The target is a tetratricopeptide repeat protein from Paracoccus fistulariae.

Target sequence: MQVFSETGCAHGNVISCSDEGMLIIAGLNPDGDLQRAVTLVQQGCDRDYARACTNLGYLHFTGTAVSQSPEKAASYYRRGCDGGSAAGCRNLGLMVAQGDVPQKGLPSVDELLDRACDLGDVTAC

Its binding site combines a hydrophobic stretch from M22 to L28, charged residues including D19, E20 and R51, and a patch around D118. The binder is a 67-residue minibinder with three helices.

Starting binder: MTPMEEFREELVRREGDPDINLFGLAQQFLKLRKSGMSFEAAKEETFSAIDKQVEEAKAVKAARKKQ

All structures and outcomes here reflect a computer model's reading of the interface, not laboratory measurements. Each step mutates the current lead, which is replaced only when a variant outranks it. Mutations are always in the binder.

## Step 1

Do E9F, D19V and R64T together help or hurt binding? Binder E9 touches target F4, binder D19 hydrogen-bonds to the backbone of target A86, and R64 forms salt bridges with target D114 and D118.

Prediction: They hurt badly, and the binder can no longer be placed reliably. Lost polar contacts are a plausible cause, but no single mutation can be blamed.

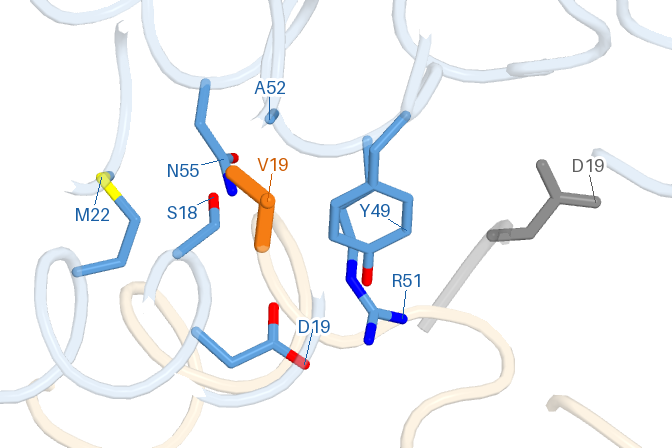
D19V overlaid on the earlier pose near target Y49 and R51, with the old side chain gray, the new one orange and target residues blue. These views use one predicted model apiece and draw its polar contacts as dashes; the text follows the consensus of the predictions, so the two can differ.

## Step 2

Is R8Q tolerated without loss of affinity? In helix 1, R8 touches target F4, L28 and N29 and hydrogen-bonds to the L28 backbone.

Prediction: No, modelled affinity falls, and the binding position becomes uncertain. Glutamine is shorter and uncharged, so it probably cannot reproduce arginine's contacts.

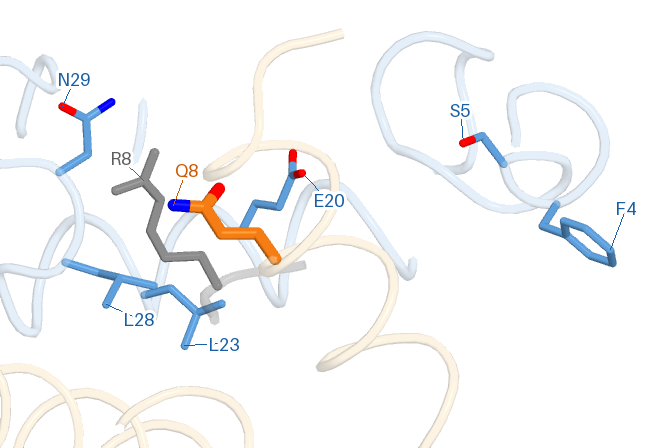
R8Q near target F4, L28 and N29.

## Step 3

Where does the F23L variant land relative to the current lead? In helix 2, F23 rests against target M22, I25, A26 and Y58.

Prediction: Below it, with no dependable bound arrangement. Leucine is also hydrophobic, but may fill this pocket less well than an aromatic ring.

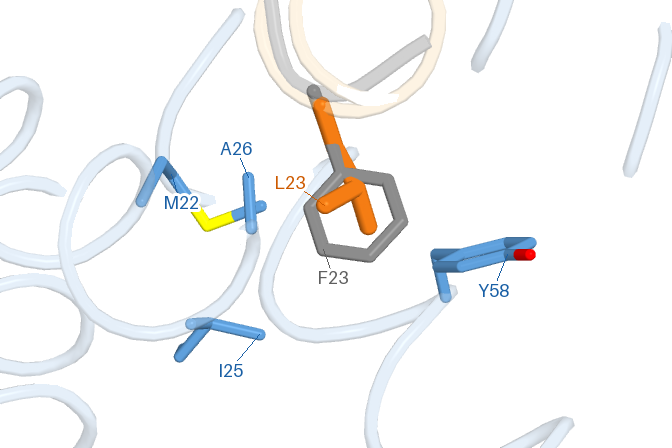
F23L beside target M22, I25, A26 and Y58.

## Step 4

Do E9A, E15K and F23Y strengthen or weaken binding? E9 touches target F4, E15 grazes target D19 and R51, and F23 occupies the pocket beside target Y58.

Prediction: They strengthen it in the model, and this variant becomes the current lead. K15 forms a salt bridge with target D19 and a hydrogen bond with target Y49. Y23 keeps the pocket contacts, while A9 has no lasting partner. Reversing the charge beside target D19 probably helps, though that mutation is not tested alone.

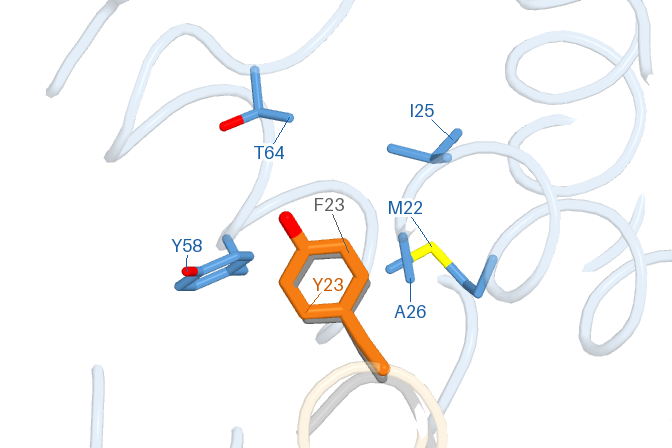
F23Y among target M22, I25, A26, Y58 and T64.

## Step 5

Can the binder take R8M, D19E and R64A without losing affinity? R8 lies against target L23, L28 and N29. Binder D19, in a loop, pairs with target R51 and hydrogen-bonds to target S85, A86 and A87. R64 pairs with target D114 and D118.

Prediction: No, computed affinity drops sharply. M8 preserves the packing, but E19 loses target R51 and A86, and A64 loses both salt bridges. Binder K15 also sits near the like-charged target R51. Poorer charge pairing is the likely cause.

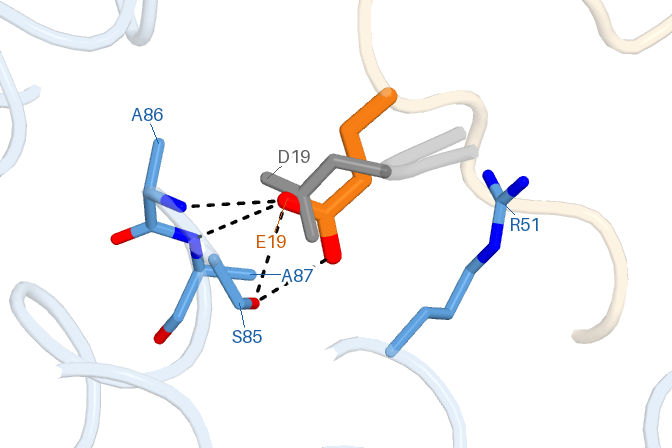
D19E near target R51, S85, A86 and A87.

## Step 6

How does a variant with R8Y, K15M and K61R rank against the current lead? R8 contacts target L23, L28 and N29; K15 engages target D19 and Y49; K61 touches target L119 and G120.

Prediction: Far below it, with no convincing complex. Methionine cannot keep lysine's salt bridge, and tyrosine may fit position 8 poorly.

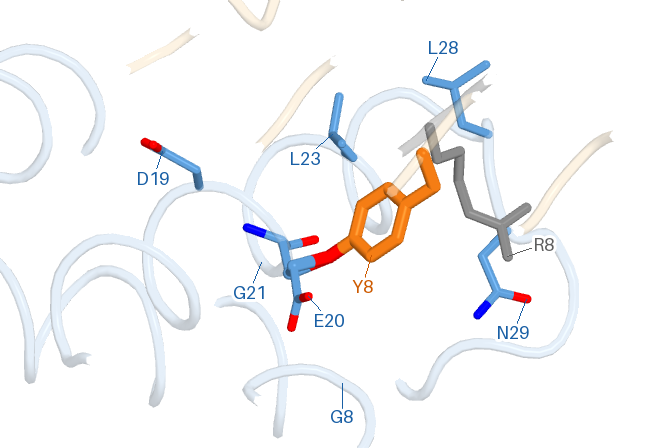
R8Y near target E20, L23, L28 and N29.

## Step 7

Are A26G and I50L good or bad for binding? Binder A26 touches target L28, while I50, in helix 3, has no regular target partner.

Prediction: Very bad, and the model cannot settle on a placement. Glycine removes a contacting methyl group and may loosen helix 2, while I50L could disturb the binder's own packing.

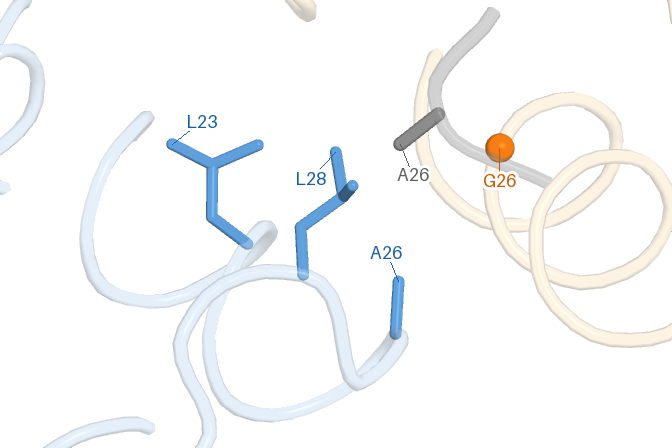
Binder A26G near target L23, A26 and L28.

## Step 8

Does affinity hold up under R64M? In helix 3, R64 forms salt bridges with target D114 and D118 and leans on target C117.

Prediction: No, a large loss is expected. M64 retains only packing against target D118. This lone mutation suggests that the acidic patch needs charge or hydrogen bonding as well as a long side chain.

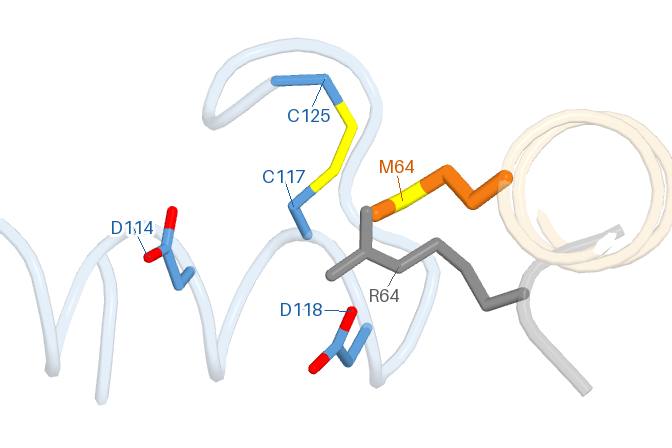
R64M beside target D114, C117 and D118.

## Step 9

Where do K15V, I20E and Y23D leave the design? K15 engages target D19 and Y49, I20 brushes target R51, and Y23 fills the pocket by target M22 and Y58.

Prediction: Far below the current lead, without a trustworthy pose. Putting a charge in a hydrophobic pocket is probably costly, as is giving up the K15 salt bridge.

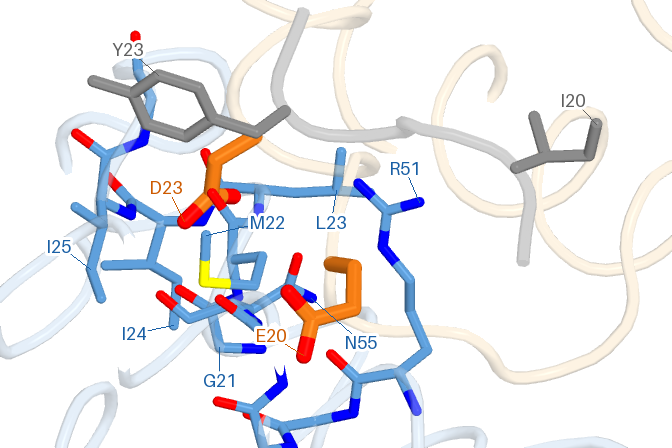
Y23D and I20E overlaid on the earlier pose near target M22, I25 and R51.

## Step 10

Do V12H, Q27Y and K61H aid or impair binding? V12 sits against target S16, D19 and E20, Q27 skims target A26, and K61 touches target L119 and G120.

Prediction: They impair it severely, leaving the modelled interface unresolved. Histidine may crowd valine's space, but the three effects cannot be separated.

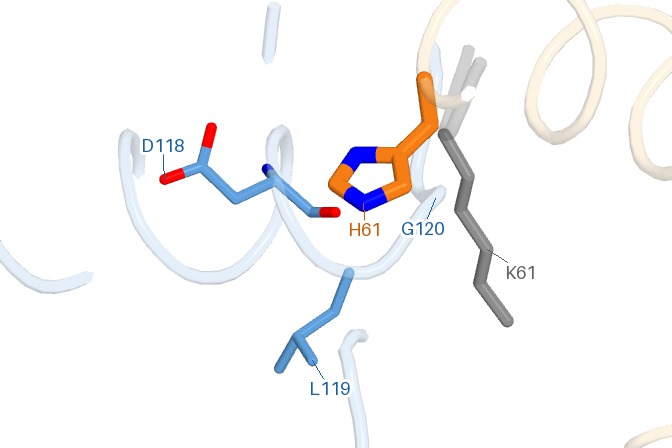
K61H overlaid on the earlier pose beside target D118, L119 and G120.

## Step 11

Are R8N, K61Y and R64Y tolerated? R8 contacts target L23, L28 and N29; K61 contacts target L119 and G120; R64 pairs with target D114 and D118.

Prediction: No, expected affinity falls steeply, and no clear binding mode emerges. Removing both arginines probably contributes, since replacing either alone is unfavorable in steps 2 and 8.

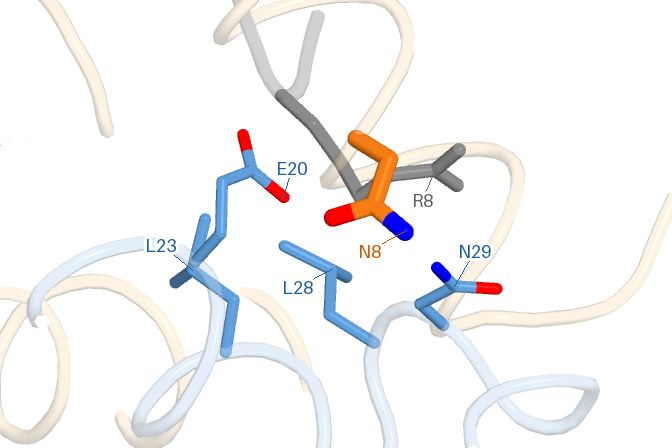
R8N overlaid on the earlier pose near target E20, L23, L28 and N29.

## Step 12

Do I20V, Y23D and V60K put the design above or below the current lead? I20 grazes target R51, Y23 occupies the hydrophobic pocket, and V60 meets target C117, G120 and V122.

Prediction: Far below, with the binder's position in doubt. Two packing residues become charged, and shedding water from those charges is likely unfavorable.

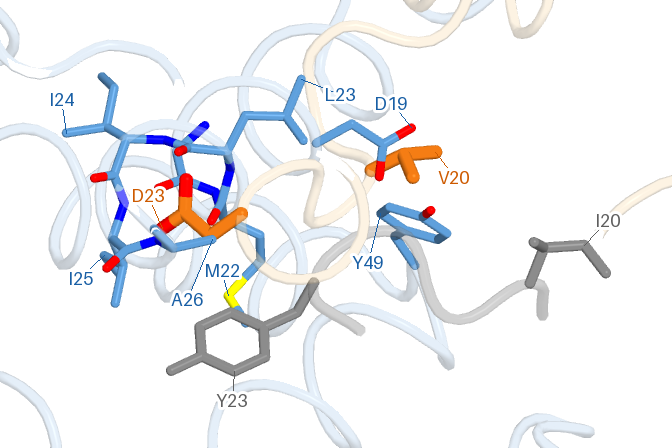
Y23D and I20V overlaid on the earlier pose near target M22, I25 and Y49.

## Step 13

Does S48A help or hurt binding? S48 lies in helix 3 and makes no consistent contact with the target.

Prediction: It helps in the model and joins the current lead. A48 has no consistent target partner either, so contacts do not explain the gain. Alanine's preference for helices may steady the binder.

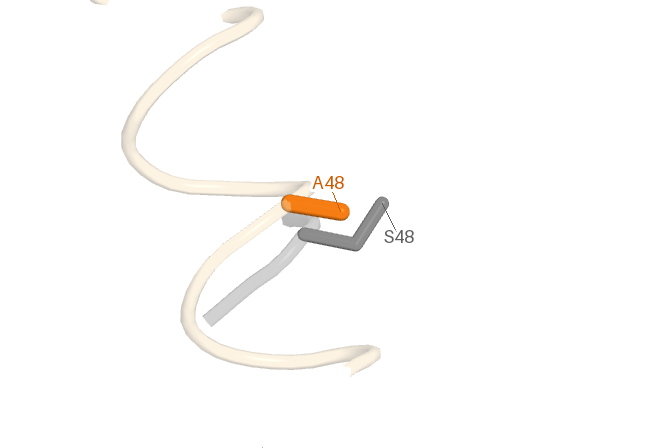
S48A, with no target residue close enough to draw.

## Step 14

Is affinity preserved with P18K, I20E and L22D? In the binder's loop, P18 brushes target Y49 and R51, and I20 brushes R51 too. Binder L22 rests on target D19.

Prediction: No, computed affinity is much lower, and no reliable complex is found. The new aspartate may repel target D19, and losing proline could alter the loop.

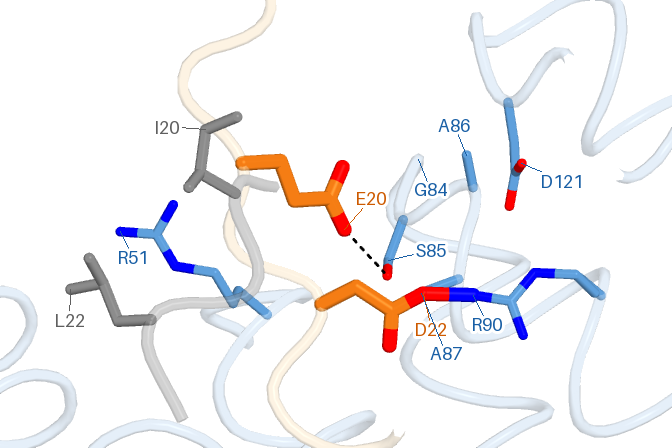
I20E and L22D with target R51, S85, A86 and R90.

## Step 15

Where does the variant with K15V and I20V stand? K15 bonds with target D19 and Y49, while I20 only just reaches target R51.

Prediction: Far below the current lead. V15 trades both partners for packing and a backbone hydrogen bond with target R51, and V20 stays marginal. Binder D19 also loses its bonds to target R51 and S85, suggesting that the damage spreads through a polar network.

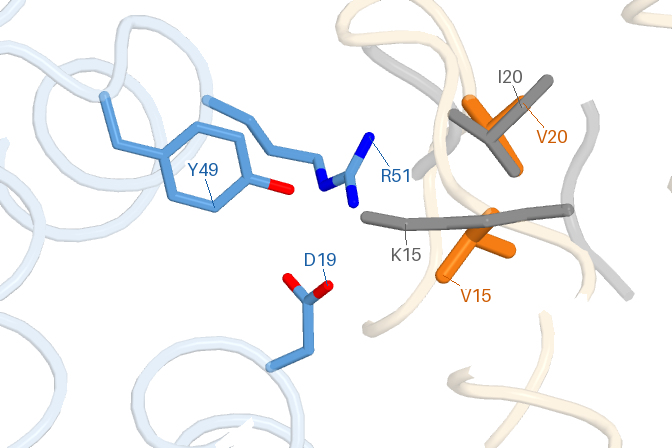
K15V and I20V near target D19, Y49 and R51.

## Step 16

Does binding gain or suffer from E5N, R8E and I20P? E5 has no stable target contact, R8 touches target L23, L28 and N29 and bonds to the L28 backbone, and I20 skims target R51.

Prediction: It suffers greatly, and the model offers no firm placement. Glutamate at position 8 may repel target E20, while proline could strain the loop.

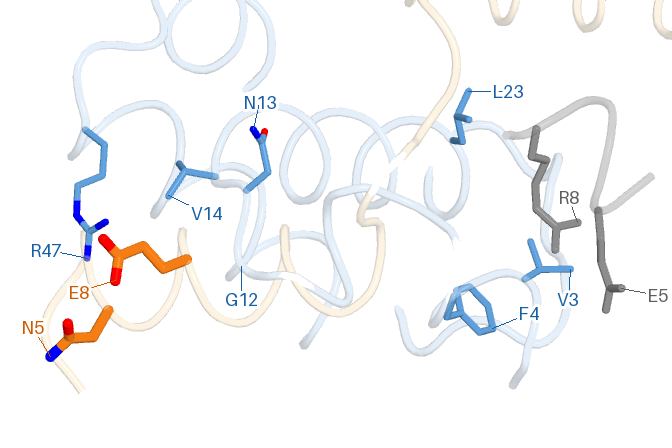
R8E and E5N overlaid on the earlier pose near target F4, V14 and L23.

## Step 17

Are Q27K and F47Y tolerated without loss of affinity? Q27, in helix 2, lightly touches target A26, while F47, in helix 3, has no persistent target contact.

Prediction: Yes, modelled affinity even improves, and both mutations are kept. K27 packs against target A26 and hydrogen-bonds to its backbone, while Y47 gains no regular partner. Binder R8 adds a salt bridge to target E20 and packing on target I24, though a few contacts disappear, including its own with target N29. The new bonds may explain the gain, but neither mutation can be credited alone.

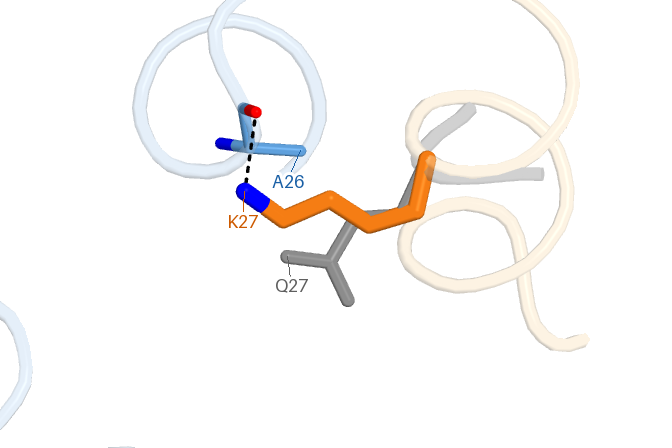
Q27K beside target A26.

## What this target wants

The best design comes from step 17 and is predicted to bind far better than the start. It carries E9A, E15K, F23Y, Q27K, F47Y and S48A.

Final binder: MTPMEEFRAELVRRKGDPDINLYGLAKQFLKLRKSGMSFEAAKEETYAAIDKQVEEAKAVKAARKKQ

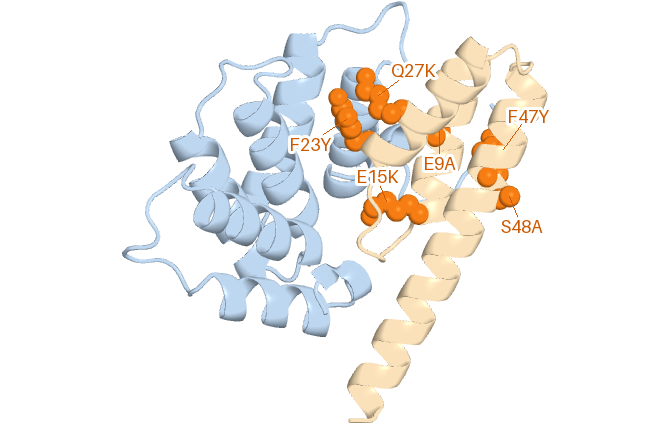
The final complex, with the target pale blue, the binder pale orange and side chains that differ from the start as orange spheres.

The predictions favor a hydrophobic center, with binder M4, F7, A26, F29 and L30 surrounding target L28, and binder L11 and L22 covering target L23. They also favor an aromatic ring at binder position 23, against target M22, I25, A26 and Y58.

Around that center, the preferred design matches charges. Binder R8 pairs with target E20, binder K15 with target D19, and binder D19 with target R51. Binder K27 bonds to the target backbone. Arginine is favored at position 64, where it forms salt bridges in earlier models and hydrogen-bonds to the backbone of target C117 and D118 in the final one.

Single mutations argue against glutamine at binder position 8, leucine at 23 and methionine at 64. With less certainty, combined mutations argue against acids at 22 or 23, glycine at 26, lysine at 60, and replacing binder K15 or D19.